# Side-chain changes in a minibinder against the ISMdi14 transposase

A phenylalanine on a strand near the target's N terminus lay at the heart of this binding site, among valines and other nonpolar residues, with charged loops at the rim. The target was the IS110-family transposase of ISMdi14 from Alphaproteobacteria, possibly just one domain of it. All structures and outcomes here came from computation rather than measurement, and real binding may differ.

Target sequence: MDYFAGLDVSLEKTHVCVLDREGEIIAEAIAASTPEAIGETLDQAPACKVVVFETGRMAPMLYHGLAERGVPVVCIESRQAYQALKTLATHKTDRN

Starting binder: MKTFNVELTAGEVAAGRKIAGEERKKLWAKLEEYEAARQKIIATGKGFTDKDIAELNKMAAAPFTNLFLVLSLNHKLKALQQQ

Computed backbone of the complex, before any changes:
Amino acid sequence: MDYFAGLDVSLEKTHVCVLDREGEIIAEAIAASTPEAIGETLDQAPACKVVVFETGRMAPMLYHGLAERGVPVVCIESRQAYQALKTLATHKTDRN
Amino acid sequence: MKTFNVELTAGEVAAGRKIAGEERKKLWAKLEEYEAARQKIIATGKGFTDKDIAELNKMAAAPFTNLFLVLSLNHKLKALQQQ
Repeated sequence: MDYFAGLDVSLEKTHVCVLDREGEIIAEAIAASTPEAIGETLDQAPACKVVVFETGRMAPMLYHGLAERGVPVVCIESRQAYQALKTLATHKTDRN
Repeated sequence: MKTFNVELTAGEVAAGRKIAGEERKKLWAKLEEYEAARQKIIATGKGFTDKDIAELNKMAAAPFTNLFLVLSLNHKLKALQQQ
């Protein structure tokens, strides 16, 4: 229960990152940008308390689709906060 | 996005880590309120209406936005302590 996911949504593909409470990445995947594919990807990961993505053109469709599947989705408008999430994700890469 | 360069003392870094850690706990607790509200709707067996979805998002958006900022800050301060 101490995990959350960030979604980096593109037209066709979505990067899914699962993070712990400290911001460490514990799982990553790429899914088709559909509620079904993203939901199935999340089902294979540790249960997430919140699943977050930035407001955008895909957001209304993905929000409603994921919410109907019981996924705890949150849509954020803060570009600064979303960039902070992306920095946490890339820090793992820099460590390698 | 605008960034800054600043010098911090070891004491300032340690104090910042403590403050960020305490705020992280508070923000996580607010997200537990979100989860409880979500579970209450699930228990009705009626699914999520558009109104339910909007209220849940309103509840979690600010706490989670601030959580990302706090996690990023804490991560950077931790790296400074390990230099």

The 83-residue binder faced that phenylalanine, Phe4, with two helices. Each design was made from and compared with the parent, meaning the best design up to that point.

Design 1. F64R was predicted to be very harmful. Phe64, on the binder's second helix, had rested against target Phe4, Val50 and Val52. With arginine the binder could not be placed reliably, probably because burying a charge among nonpolar side chains is costly.

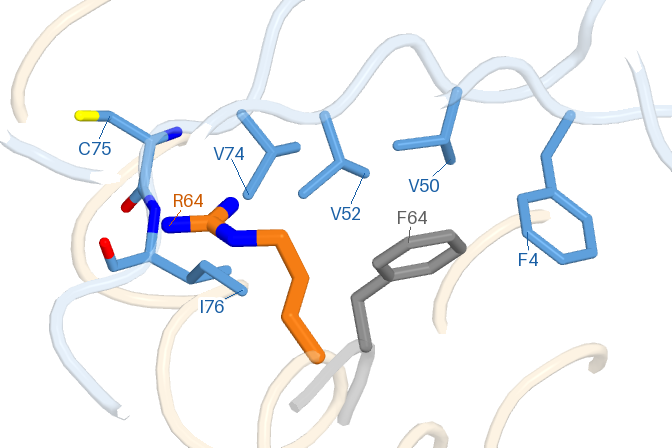
F64R laid onto the parent's pose, with the old side chain gray, the new one orange and target residues, including Phe4, Val50 and Val52, blue. Only one of the repeated predictions is pictured each time, with dashes for its possible hydrogen bonds; the text follows the consensus of the predictions, so the two can differ.

Design 2. W28F left predicted binding about the same and was not kept. On the first helix, Trp28 had touched target Asp2, Phe4, Arg21 and Lys49. The smaller ring retained Phe4 and Arg21, which apparently sufficed in this parent.

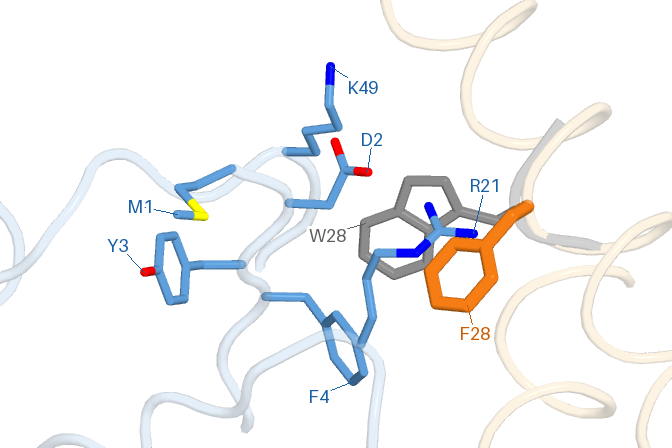
W28F beside target Asp2, Phe4, Arg21 and Lys49.

Design 3. H75N was predicted to be harmless but no improvement, so the parent stayed. Late in the second helix, His75 had touched target Leu88 and hydrogen-bonded to His91. Asparagine kept only Leu88, suggesting that the bond contributed little.

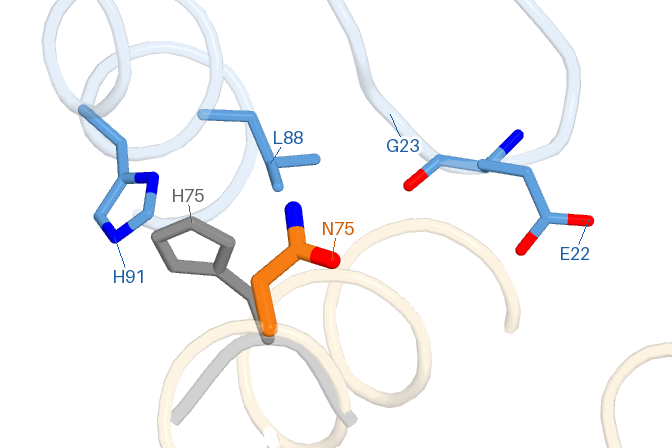
H75N near target Leu88 and His91.

Design 4. F68L made predicted binding much stronger and was carried forward. On the second helix, leucine kept the contacts with target Phe4, Ala81 and Leu85 but gave up Val52 and Ile76. Binder Trp28 gained a hydrogen bond to the backbone of target Arg21, and binder Asn57 one to target Tyr63. The smaller side chain may have let both helices settle better.

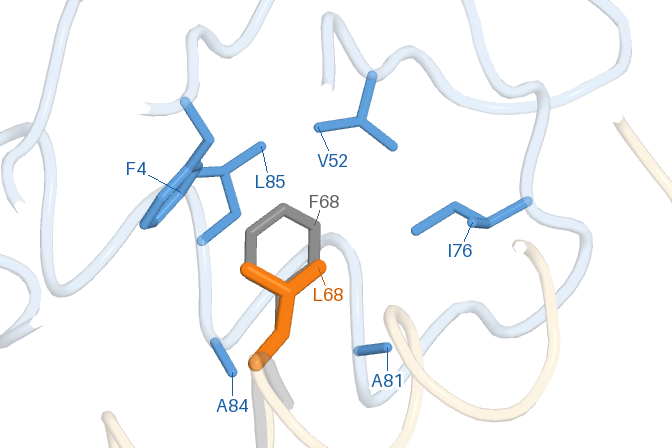
F68L among target Phe4, Val52, Ile76, Ala81 and Leu85.

Design 5. E32W was expected to reduce affinity sharply. Glu32, on the first helix, had formed a salt bridge with target Lys49 while lying near the like-charged Asp2. Tryptophan gave no dependable model of the complex, and either added bulk or lost charge could have been responsible.

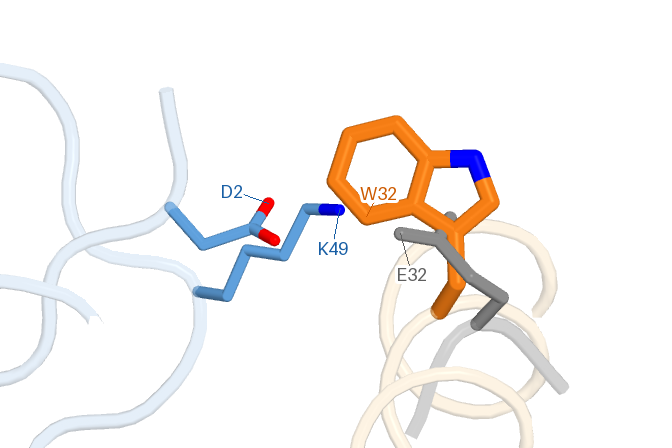
E32W laid onto the parent's pose near target Asp2 and Lys49.

Design 6. E32Q also made predicted binding far weaker. Glutamine is about the size of glutamate but neutral, and the binder's placement was again uncertain. This pointed to the lost charge more than to bulk, without proving that the bridge to target Lys49 was essential.

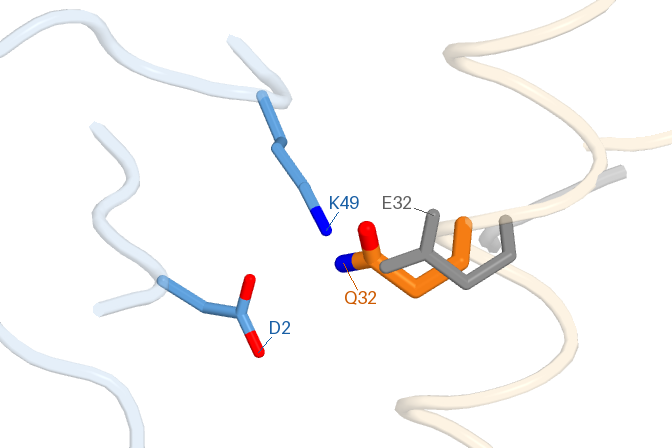
E32Q overlaid on the parent's pose beside target Asp2 and Lys49.

Design 7. F64Y was predicted to be very harmful. Tyrosine kept target Phe4, Val50 and Val52 and reached Ile76, but the hydrogen bonds gained in design 4 disappeared. Its hydroxyl probably suited this nonpolar patch poorly.

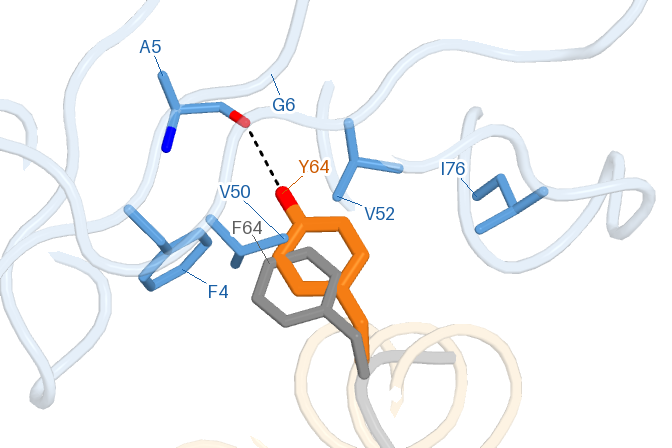
F64Y against target Phe4, Val50, Val52 and Ile76.

Design 8. With L71W, predicted binding was much weaker. Leu71, on the second helix, had touched target Phe4, Glu22 and Leu88. Tryptophan traded Glu22 for Arg21 and hydrogen-bonded to its backbone, while binder Trp28 lost its own bond there and its contact with target Phe4. The two large rings may have competed for space.

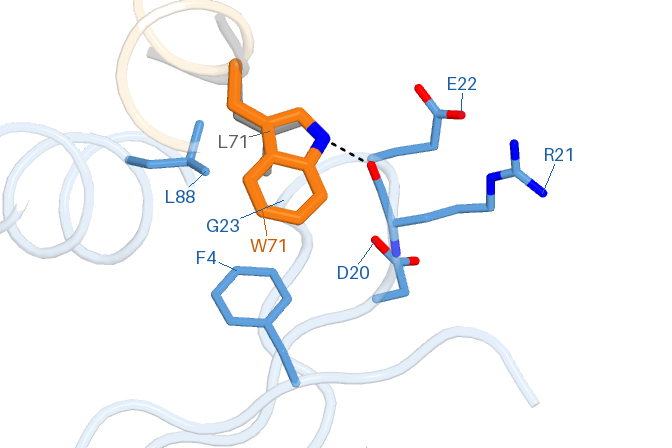
L71W near target Phe4, Arg21, Glu22 and Leu88.

Design 9. W28F, now made alongside binder Leu68, was expected to reduce affinity greatly. Phenylalanine touched only target Met1 and Arg21, losing Asp2, Phe4 and Lys49, and lacked the ring NH for the backbone hydrogen bond to Arg21. The contrast with design 2 suggested that F68L had made the binder more reliant on tryptophan.

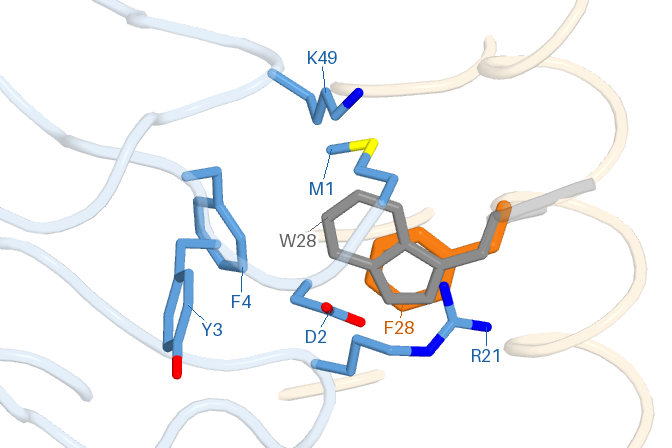
W28F with target Met1, Phe4, Arg21 and Lys49.

Design 10. R38Q weakened predicted binding severely. Arg38, on the first helix, had leaned on target Pro72 and hydrogen-bonded to the backbone of Gly70. Glutamine kept only the proline contact, presumably being too short to make the bond.

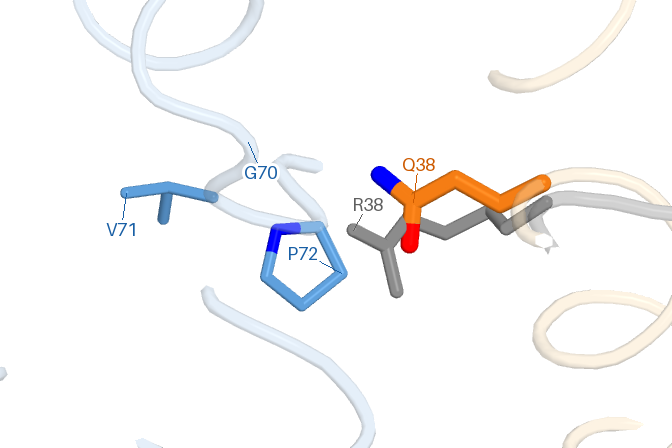
R38Q beside target Gly70 and Pro72.

Design 11. F64M was predicted to be helpful and joined the parent. Methionine met the same target residues, Phe4, Val50 and Val52, and its flexible, nonpolar chain may have fitted them better. Binder Trp28 and Leu31 gained contacts with target Tyr3 and Val50, respectively. Binder Glu32 lost its salt bridge, so that pairing alone could hardly explain designs 5 and 6.

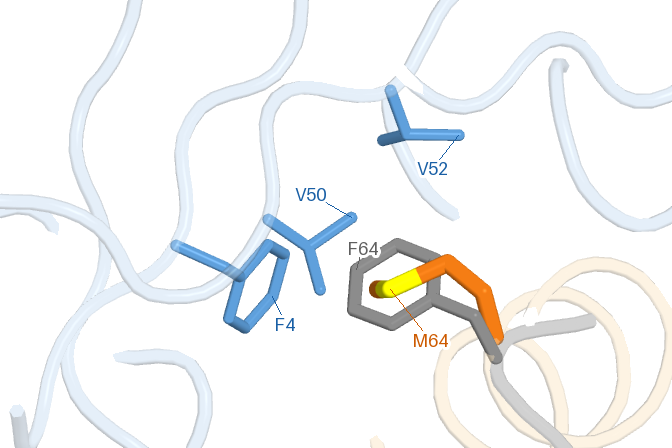
F64M against target Phe4, Val50 and Val52.

Design 12. Y34F and A60Y together were expected to reduce affinity. On the first helix, Phe34 stayed against target Pro72 and Val74 and added Val73, but lost Val50 and the tyrosine's hydrogen bond to the Pro72 backbone. On the second, Tyr60 only grazed target Val74, where alanine had fitted. Neither change could be blamed alone.

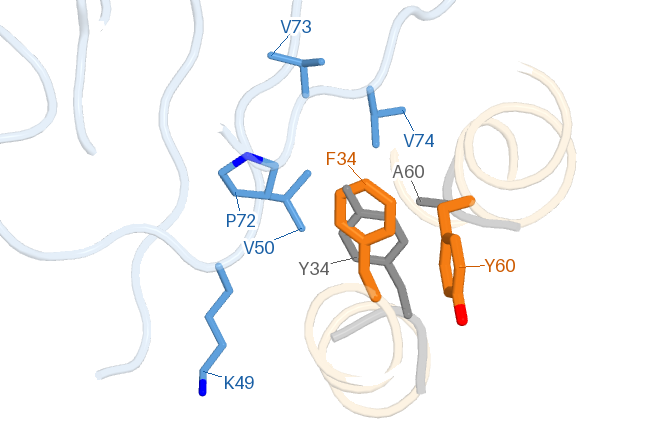
Y34F and A60Y near target Val50, Pro72 and Val74.

Design 13. Y34L with S72L was predicted to be very harmful. Binder Leu34 made no lasting contact where tyrosine had covered target Val50, Pro72 and Val74. On the second helix, Leu72 kept serine's contact with target Ala84 and added Thr87. Losing the ring seemed the likelier cause, though it was not tested alone.

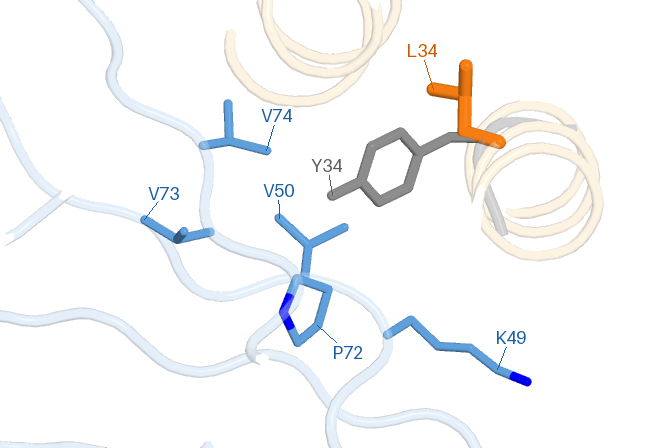
Y34L facing target Val50, Pro72 and Val74.

Design 14. K25D and I53L were together expected to enhance affinity, and both were carried forward. On the first helix, Lys25 had lacked a stable partner, whereas aspartate formed a salt bridge with target Arg21. On the second, Leu53 kept target Ala67 but lost Tyr63, and binder Asp50 gained a hydrogen bond to target His64. Better charge matching plausibly contributed, but the credit could not be divided.

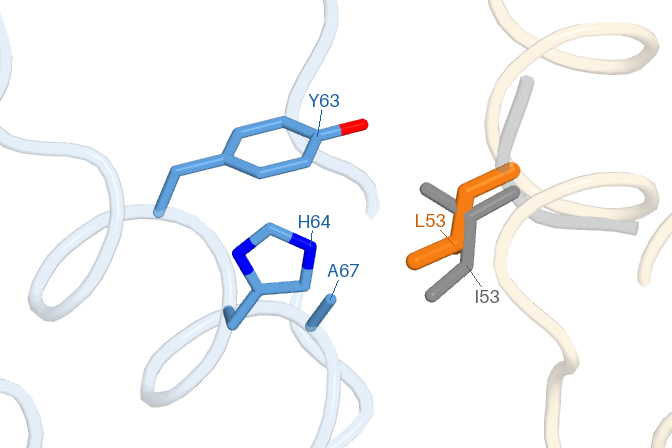
I53L beside target Tyr63, His64 and Ala67.

Design 15. A61V was predicted to be harmless, without displacing the parent. Ala61, on the second helix, had only brushed target Val74, Cys75 and Ile76. The larger valine settled against Ile76, but the added nonpolar contact brought no evident benefit.

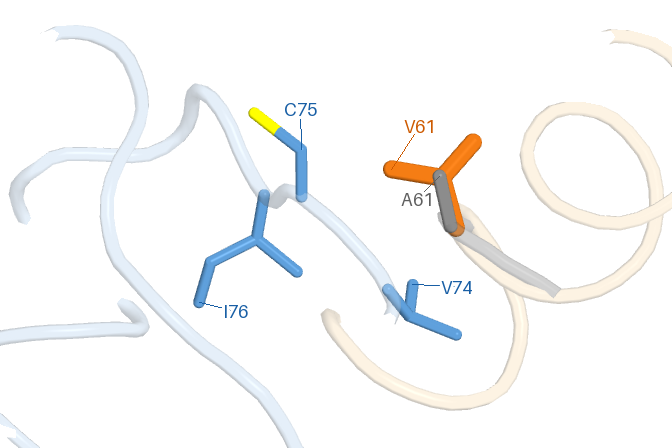
A61V near target Val74, Cys75 and Ile76.

Design 16. With Y34H and L71W, predicted binding was weaker. The smaller, more polar binder His34 lost target Pro72 and scarcely reached Val50 and Val74. Binder Trp71 spread from target Phe4 and Glu22 onto Leu19, Arg21, Gly23 and Leu88, again taking over the Arg21 backbone bond from binder Trp28. Either change may have hurt.

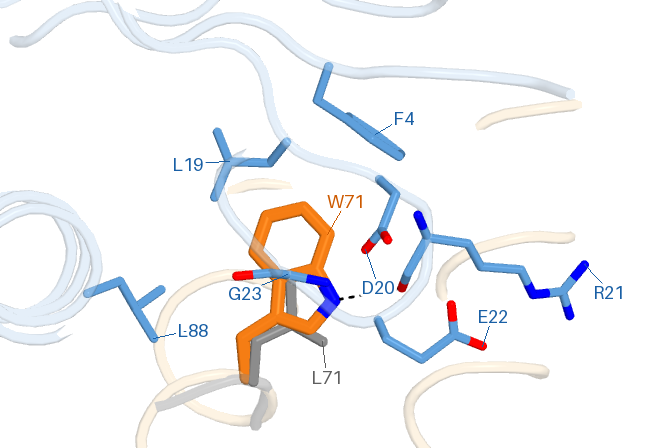
L71W among target Phe4, Leu19, Arg21, Glu22 and Leu88.

Design 17. R24E with L31S was predicted to be harmful. On the first helix, Glu24 removed a positive charge near target Arg21 but found no lasting partner, while Ser31 lost leucine's contact with target Val50 and only skimmed Lys49. The lost nonpolar packing may have outweighed any relief of repulsion.

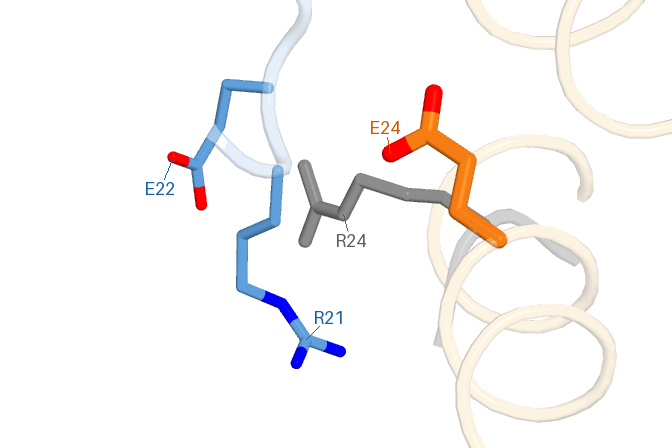
R24E near target Arg21 and Glu22.

Design 18. R24M left expected affinity essentially unchanged and was not kept. Methionine removed the like charge near target Arg21 and lay against Glu22, suggesting that the repulsion had cost little.

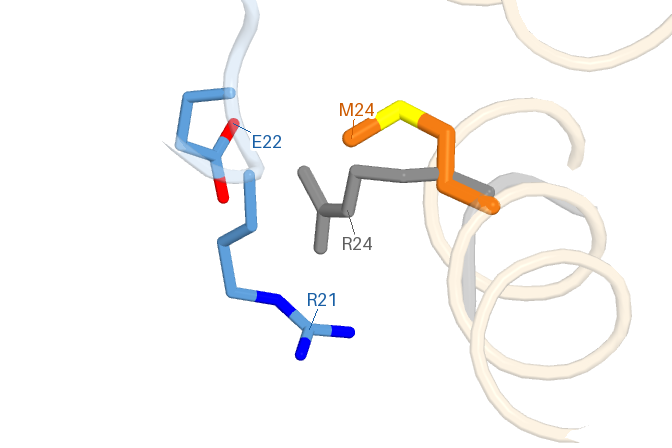
R24M beside target Arg21 and Glu22.

The best overall was design 14, carrying K25D, I53L, F64M and F68L. Its interface was modelled with confidence, and its predicted binding was much stronger than the starting binder's.

Final binder: MKTFNVELTAGEVAAGRKIAGEERDKLWAKLEEYEAARQKIIATGKGFTDKDLAELNKMAAAPMTNLLLVLSLNHKLKALQQQ

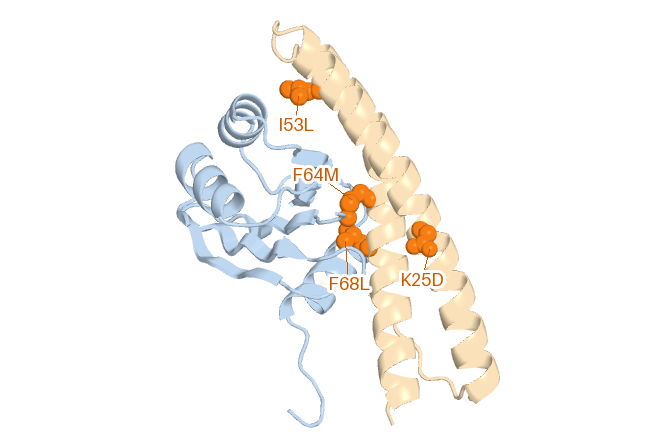
The final complex, with the target pale blue, the binder pale orange and the side chains changed from the start as orange spheres.

Overall, the predictions favored nonpolar side chains of moderate size around target Phe4: methionine at binder position 64 and leucine at 68 and 71. On the binder's first helix they favored Trp28 against target Phe4 and Arg21, Tyr34 over target Val50, Pro72 and Val74, Arg38 reaching the target Gly70 backbone, and an acidic Glu32. Support for binder Tyr34, Asp25, Leu31 and Leu53 came only from paired changes, while positions 24, 61 and 75 each tolerated a substitution. The predictions argued against a charge or hydroxyl at binder position 64, bulky rings at 68 and 71, a neutral residue at 32 and, once Leu68 was present, smaller side chains at 28, 34 and 38.